The target is superoxide dismutase.

Target sequence: MFHKEGTQSILLGSFQLEKLPFAYDALAPDLTAITLESHYGKHYLNYTNNLNKAVLGTELENLTIEEVLKKLDVNNPVIRNNAGGYYNHSLYFKCMTTKSGEEPKDTLASSITKDFVSFSNFKTTFKDAATKQFGSGWLWLVVDKTGVLQLTTTQNQDNPLMPNAPVVGFHGTPILGIDLWEHAYFLDYQYKKKNYIDAFFNHINWEVVNENYKATFKK

Starting minibinder sequence: DDDDEEFEKRYNLYENLTKLYHLVKHYGDFSEDDLDSFFDKLFKFVDKKGVSNLNLKSFDSWFKEFKKDPKKILKNFDSADEMLDFLKKIFR

Folding the sequences together gives this model.
């Protein structure tokens, strides 16, 4: 199983490493090139390759990632870790932008105000939840079964699409996720997790998050 | 290449020190000011020495045991300064 390094896409199976939508240095100094090179080119690539190896020749091989996540056996740590890691990182990088300080608009803005009182209150609640989350894991903005926006945390590479994996909050469809694993921030911020959370929040691609939100209406 | 090996050692060490911070914060009884001062000094010590001059094997072995029961090991330290001095010795 060999692959060629090209423009960060290594195509070795059913699940594709999605292209990073910006250059490695495009978020500097908030997230430096070495951080994104390691995070995308080492961690996300490894999850992608390991997932493809793990599903090869199984009933999971021809499923979508969402189908794998809903179906996986939480007692199989290889599938759980690598399917979760693949999904989580694809959402993470897709939801980031080189622009700074943007705010949600349109349908998503209205729903954030409805479910969190205001964007200012959402921002405070999001940052507090991310700061207080213990261990390597994730904080998610999730659309629950009733269509309500919720904040949810998960450990390791678990996510809210996994019905049998534990969450603190609600299962549902994630529309935004912040990676709170040390590898997301330690090169730029060391132990200062709050500074990373502030930097990440400043670079959320609210247009993509709104697209993800509207996609949940079609189900 | 030797730059890749040196980078990998530094990457792994700094990642583990960041994990150590969060474990000590969660399971320990240090004030936030003492904890932050401790880790600022620890990162400065490691950075000044350079990973080639640190006993990384000793630290990795200790950290593996620490992760098994952080509360138990943390009870051995009366202060953040005591723990800092201990870690400096581990790295020798």
């Amino acid at each position: 199983m060999f692959h060629k390094e090209g423009t960060q896409s290594i195509l070795l199976g059913s699940f594709q490493l999605e292209k990073l939508p910006f250059a490695y240095d495009a978020l500097a100094p908030d997230l430096t090139a070495i951080t994104l090179e390691s995070h995308y080119g080492k961690h996300y690539l490894n999850y992608t390759n390991n997932l493809n190896k793990a599903v090869l020749g199984t009933e999971l091989e021809n499923l979508t990632i969402e189908e794998v996540l809903k179906k996986l056996d939480v007692n199989n740590p290889v599938i759980r870790n690598n399917a979760g890691g693949y999904y989580n990182h694809s959402l993470y990088f897709k939801c980031m932008t080189t622009k700074s300080g943007e705010e949600p608009k349109d349908t998503l803005a209205s729903s954030i105000t409805k479910d969190f009182v205001s964007f200012s209150n959402f921002k405070t609640t999001f940052k507090d939840a991310a700061t207080k989350q213990f261990g390597s894991g994730w904080l998610w903005l999730v659309v629950d079964k009733t269509g309500v926006l919720q904040l949810t945390t998960t450990q390791n590479q678990d996510n809210p699409l996994m019905p049998n994996a534990p969450v603190v909050g609600f299962h549902g469809t994630p529309i935004l996720g912040i990676d709170l694993w040390e590898h997301a921030y330690f090169l730029d911020y060391q132990y200062k997790k709050k500074n990373y959370i502030d930097a990440f929040f400043n670079h959320i691609n609210w247009e993509v998050v709104n697209e993800n939100y509207k996609a949940t209406f079609k189900k | 290449d030797d730059d890749d090996e040196e980078f990998e050692k530094r990457y792994n060490l700094y990642e583990n020190l960041t994990k150590l911070y969060h474990l000590v914060k969660h399971y320990g009884d240090f004030s936030e000011d003492d904890l932050d001062s401790f880790f600022d000094k620890l990162f400065k010590f490691v950075d000044k020495k350079g990973v080639s001059n640190l006993n990384l094997k000793s630290f990795d072995s200790w950290f593996k045991e620490f992760k098994k029961d952080p509360k138990k090991i943390l009870k051995n330290f009366d202060s953040a300064d005591e723990m800092l001095d201990f870690l400096k010795k581990i790295f020798r």

All structures and binding changes described here are computed predictions, not laboratory measurements.

## Variant 1: D36L

Problem: Binder D36, on helix 2, rests against target Y191 and shares a backbone hydrogen bond with it. What does leucine do here?

Solution: Predicted binding is sharply reduced, and the model finds no reliable placement for the binder. Leucine keeps the backbone atoms, so its bulk or lack of charge may be responsible. The starting design remains the running best.

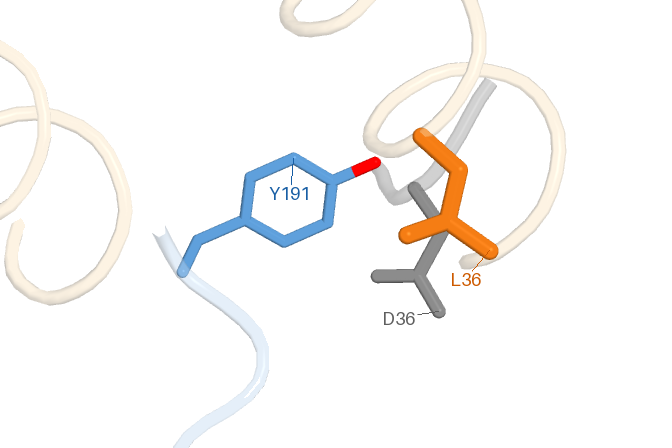
Binder edit D36L beside target Y191, with the old side chain gray, the new one orange and the target blue. The close-ups each come from a single predicted structure, whose polar contacts are dashed; the text follows the consensus of the predictions, so the two can differ.

## Variant 2: E15V

Problem: On helix 1, binder E15 lies against target F186. How does valine compare?

Solution: It is expected to hurt badly. No convincing complex forms, perhaps because short, branched valine cannot reach across the aromatic ring as glutamate does.

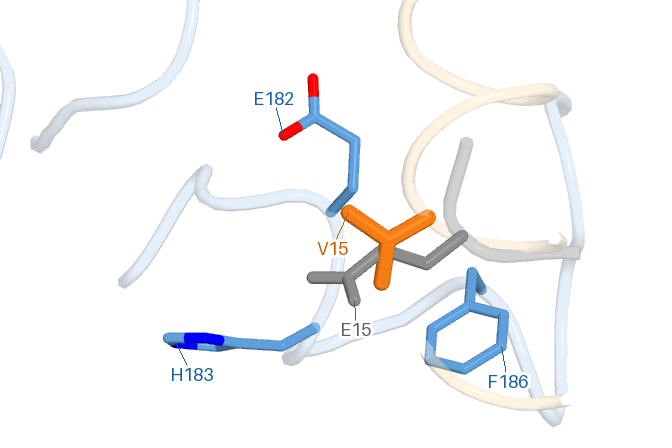
Binder edit E15V with target E182, H183 and F186.

## Variant 3: D40E

Problem: Binder D40 touches target Y191 and hydrogen-bonds to it. What happens with glutamate, one carbon longer?

Solution: The edit is expected to reduce affinity. Binder E40 has no lasting contact, binder D36 loses its hydrogen bond to target Y191, and binder F39 and T18 lose their packing against target Y191 and Y185, respectively. With charge unchanged, length seems to matter.

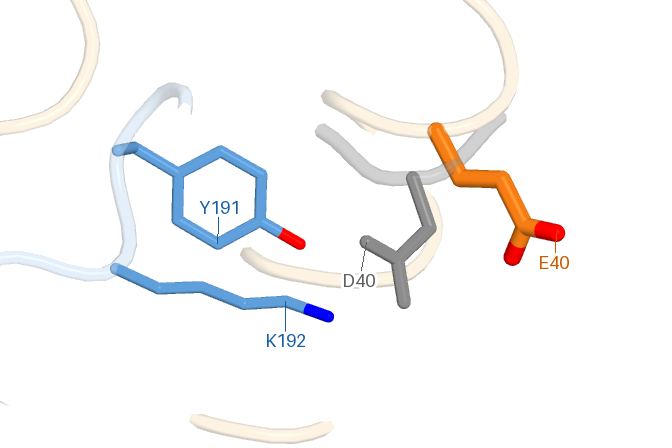
Binder edit D40E with target Y191 and K192.

## Variant 4: K19E

Problem: Binder K19 leans on target E182. What follows from reversing its charge?

Solution: The variant is much less likely to bind, by the model, and has no dependable bound structure. Repulsion between the two glutamates is a plausible cause.

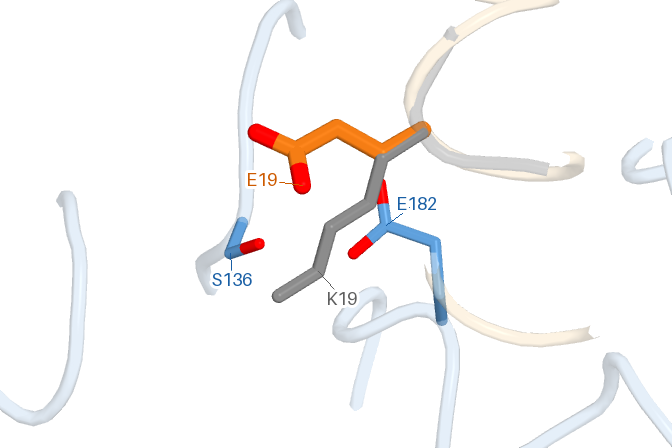
Binder edit K19E with target S136 and E182.

## Variant 5: Y11E

Problem: Binder Y11 sits against target S38, F186 and L187 and hydrogen-bonds to target H43. How does glutamate fare in its place?

Solution: Predicted binding is reduced. Binder E11 hydrogen-bonds to target S38 and still touches F186, but gives up H43 and L187. Salt bridges appear from binder E32 and D40 to target K194 and K192, and binder Y14 meets target Q190, yet these apparently cannot replace the ring.

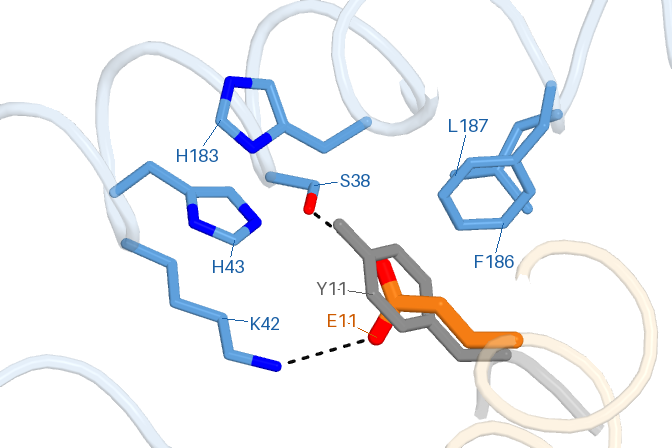
Binder edit Y11E with target S38, H43, F186 and L187.

## Variant 6: Y11N+E15D+T18R+D36E

Problem: Binder Y11, E15 and T18 all meet target F186, with T18 also touching target E182, Y185 and Q190. Binder D36 meets target Y191. What if all four change?

Solution: Together the edits are expected to reduce affinity greatly. The binder cannot be placed with confidence. Losing a ring and inserting a long arginine may disrupt packing, but no single edit can be blamed.

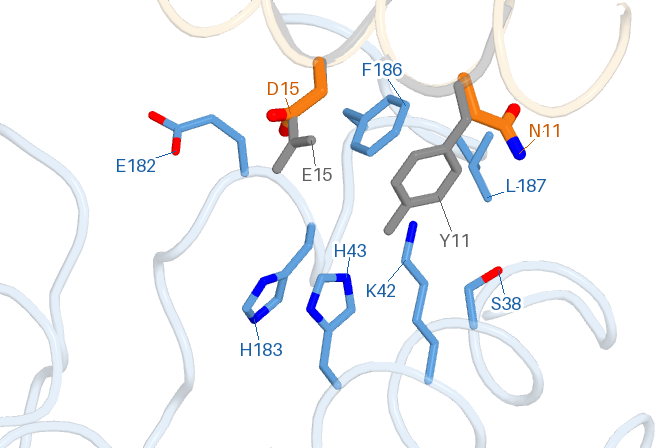
Binder edits Y11N and E15D, laid onto the earlier pose, near target S38, H43 and F186.

## Variant 7: E15D+K19Q+Y21E+F39Y

Problem: Binder E15 touches target F186, binder K19 touches target E182, and binder Y21 and F39 both contact target Y191. What does this combination do?

Solution: Predicted binding is greatly reduced, with no trustworthy arrangement of the two chains. The lost positive charge or the lost ring could contribute, though their effects cannot be separated.

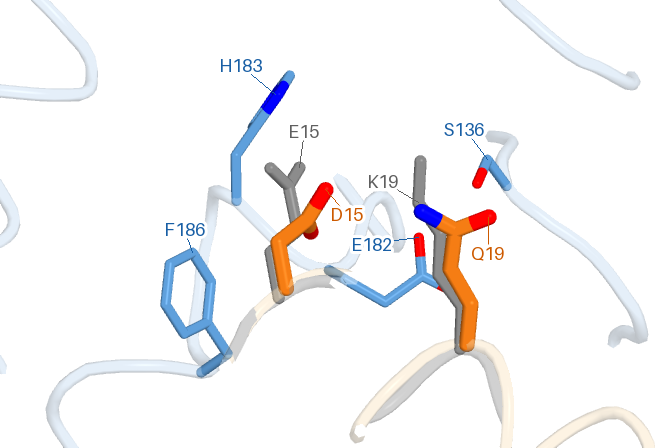
Binder edits E15D and K19Q, laid onto the earlier pose, near target E182 and F186.

## Variant 8: H26M

Problem: Binder H26 rests on target F134. What is the effect of a flexible, nonpolar methionine?

Solution: It is expected to hurt considerably. Binder M26 still touches target F134, and binder D40 gains a salt bridge to target K192, so the contacts do not explain the result.

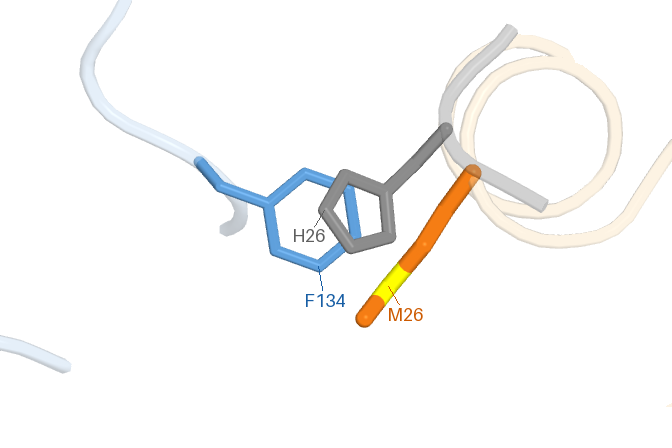
Binder edit H26M with target F134.

## Variant 9: T18D

Problem: Binder T18 nestles among target E182, Y185, F186 and Q190. How does aspartate do there?

Solution: By the model, binding is far less likely, and no clear docking emerges. A negative charge is probably costly between aromatic rings and beside target E182.

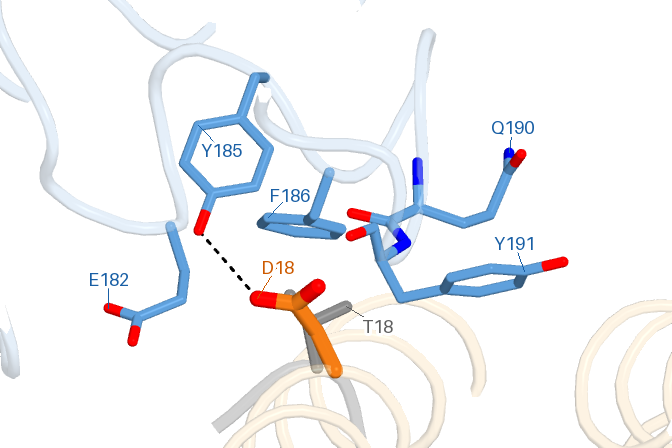
Binder edit T18D with target E182, Y185, F186 and Q190.

## Variant 10: T18N

Problem: What about replacing binder T18, in that same pocket, with uncharged asparagine?

Solution: This too is expected to reduce affinity steeply, leaving the binder's position uncertain. Charge is therefore unlikely to be the whole story. The pocket may disfavor polar groups or prefer threonine's branched shape.

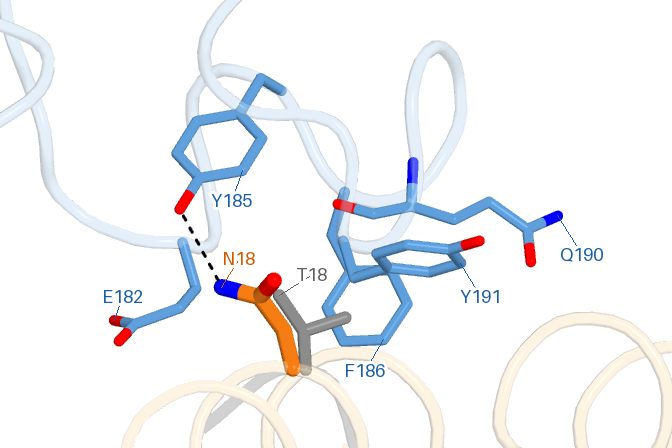
Binder edit T18N with target E182, Y185, F186 and Q190.

## Variant 11: T18V

Problem: Valine swaps the hydroxyl of binder T18 for a methyl group. How does the pocket around target Y185 and F186 respond?

Solution: Predicted binding is improved, and T18V enters the running best. Binder V18 keeps threonine's contacts and adds target Y191. Alongside the aspartate and asparagine results, this suggests a preference for a compact, nonpolar side chain, which sheds water more easily on burial.

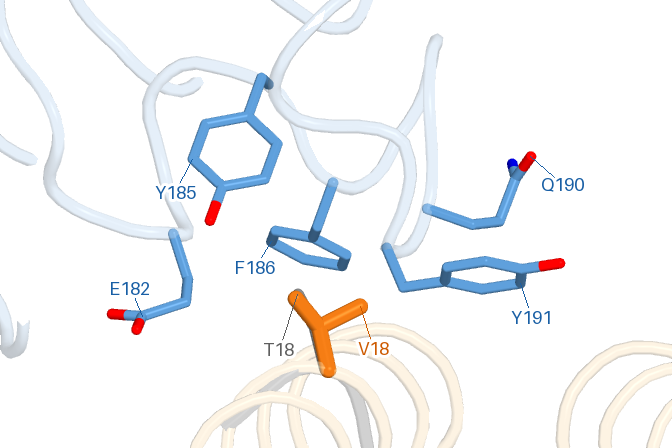
Binder edit T18V with target E182, Y185, F186, Q190 and Y191.

## Variant 12: Y14L+Y21H+L23F+D40A

Problem: Binder Y14 touches target F186, binder Y21 and D40 engage target Y191, and binder L23 only grazes target F134. What comes of editing them together?

Solution: The set is expected to hurt, so it is not kept. Binder L14 and H21 retain their partners, and binder F23 settles against target F134. Binder H22 shifts its packing from target K193 to E182. Binder A40 loses its hold on target Y191, hydrogen bond included, which is one possible cause among several.

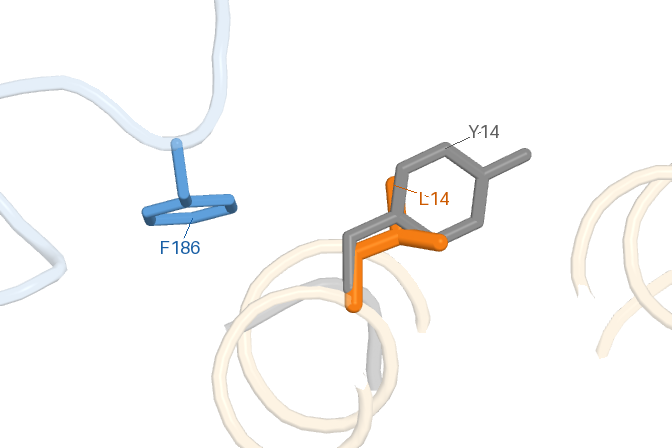
Binder edit Y14L with target F186.

## Variant 13: R10Y

Problem: Binder R10 makes no consistent contact with the target. Does tyrosine change anything?

Solution: The edit is expected to enhance affinity, and it joins T18V in the running best. Binder Y10 lies against target L187, probably extending the nonpolar interface without sacrificing an existing contact.

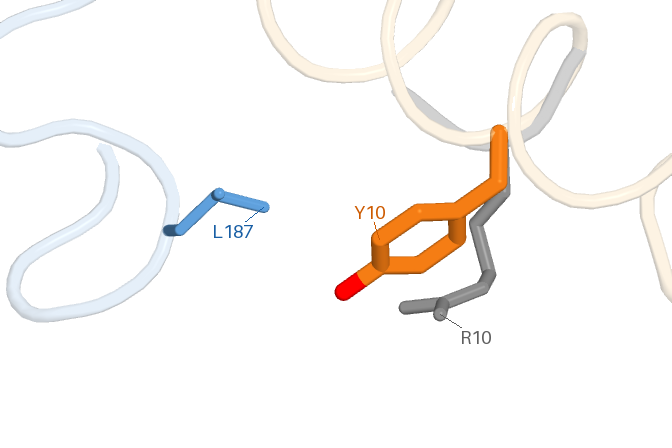
Binder edit R10Y with target L187.

## Variant 14: E15D+V18Y+Y21R+H26R

Problem: Binder V18 occupies its pocket, while binder E15, Y21 and H26 touch target F186, Y191 and F134, respectively. How do these replacements fare?

Solution: The variant is far less likely to bind, by the model, which settles on no credible complex. Tyrosine may overfill the pocket, but any of the other edits could also matter.

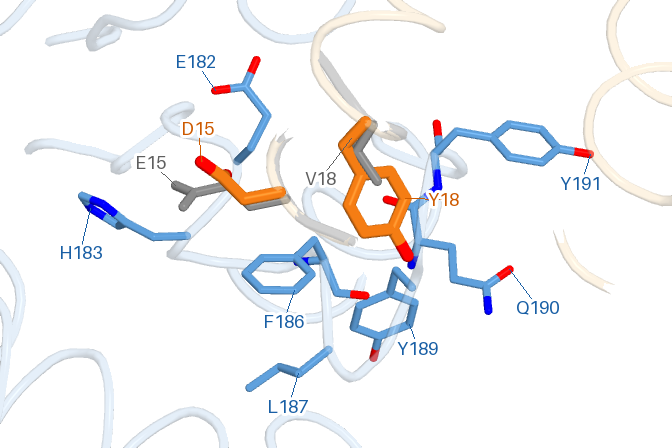
Binder edits V18Y and E15D, laid onto the earlier pose, near target E182, F186, Q190 and Y191.

## Variant 15: E6L+Y10R+V18T+H22F

Problem: Binder E6 has no regular partner, and binder H22 hydrogen-bonds to target Y185 and touches K193. What if both change while binder Y10, on target L187, and V18, in the pocket, revert?

Solution: Predicted binding is strongly reduced. Binder L6 and R10 make no stable contact, binder T18 holds only target E182 and F186, and binder F43 leaves target Q190 and Y191. Binder F22 touches target Y185, Y191 and K193 without the hydrogen bond. Undoing two favorable edits probably accounts for part of the loss.

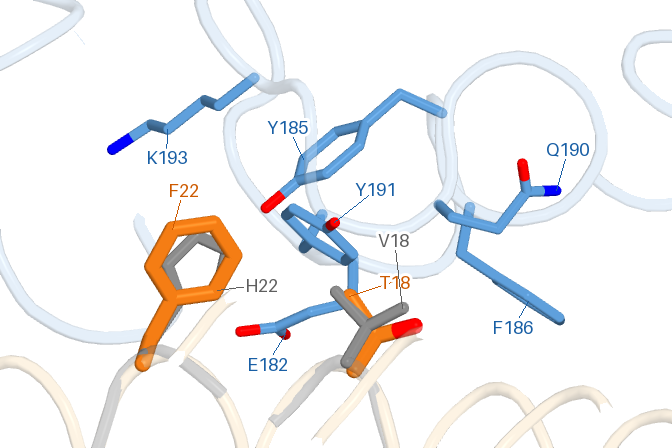
Binder edits V18T and H22F with target E182, Y185, F186, Y191 and K193.

## Variant 16: H22G+L23W+V24I+S31A

Problem: Binder H22 engages target Y185 and K193, and binder L23 now rests on target F134. Binder V24 and the loop residue S31 have no persistent target contact. What do these edits yield?

Solution: They are expected to help, and all four pass into the running best. Binder G22 gives up histidine's contacts and merely brushes target F134, while binder W23 lies against that ring. Binder I24 and A31 still lack steady partners. Tryptophan may offer a broader aromatic surface, with glycine making room, but no edit is tested alone.

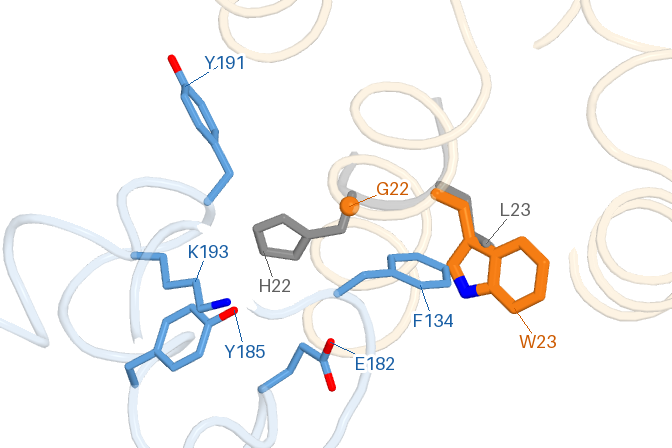
Binder edits H22G and L23W with target F134, Y185 and K193.

## The overall best

The best design is variant 16, which carries R10Y+T18V+H22G+L23W+V24I+S31A. Its predicted binding is greatly improved over the start, and the model is confident of its interface.

Final sequence: DDDDEEFEKYYNLYENLVKLYGWIKHYGDFAEDDLDSFFDKLFKFVDKKGVSNLNLKSFDSWFKEFKKDPKKILKNFDSADEMLDFLKKIFR

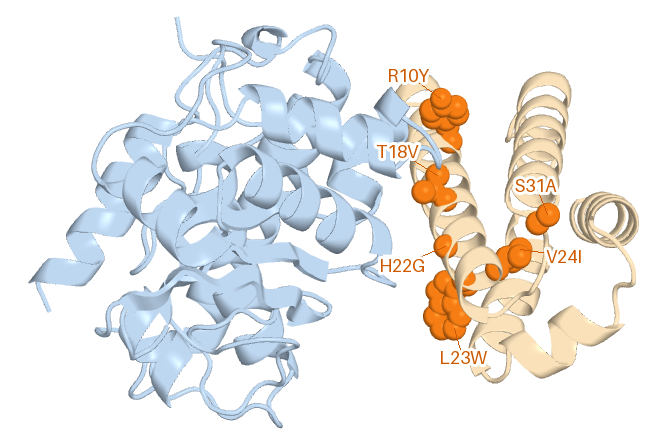
The final complex, with the target pale blue, the binder pale orange and side chains that differ from the start as orange spheres.

## What this target wants

The predictions favor a binder that covers target F186, Y191 and F134. At the center, binder position 18 does best with compact, nonpolar valine. Tyrosines at binder positions 10 and 11 cover target L187, with Y11 also reaching target F186 and H43. Nearby, the model prefers binder E15 to valine, and positive K19 to glutamate opposite target E182.

Target Y191 is surrounded by binder aromatics Y21, F39 and F43 and by the short aspartates D36 and D40. Target F134 meets binder rings W23, H26 and Y27, though tryptophan is supported only as part of a group. Binder F7 on target I34 and the salt bridge from binder E8 to target K42 persist, but are untested.

The predictions argue against aspartate or asparagine at binder position 18, glutamate at 11, 19 or 40, and the nonpolar swaps E15V, H26M and D36L. They favor adding nonpolar surface where it fits the pocket or reaches a new contact, while keeping those charged and polar neighbors in place.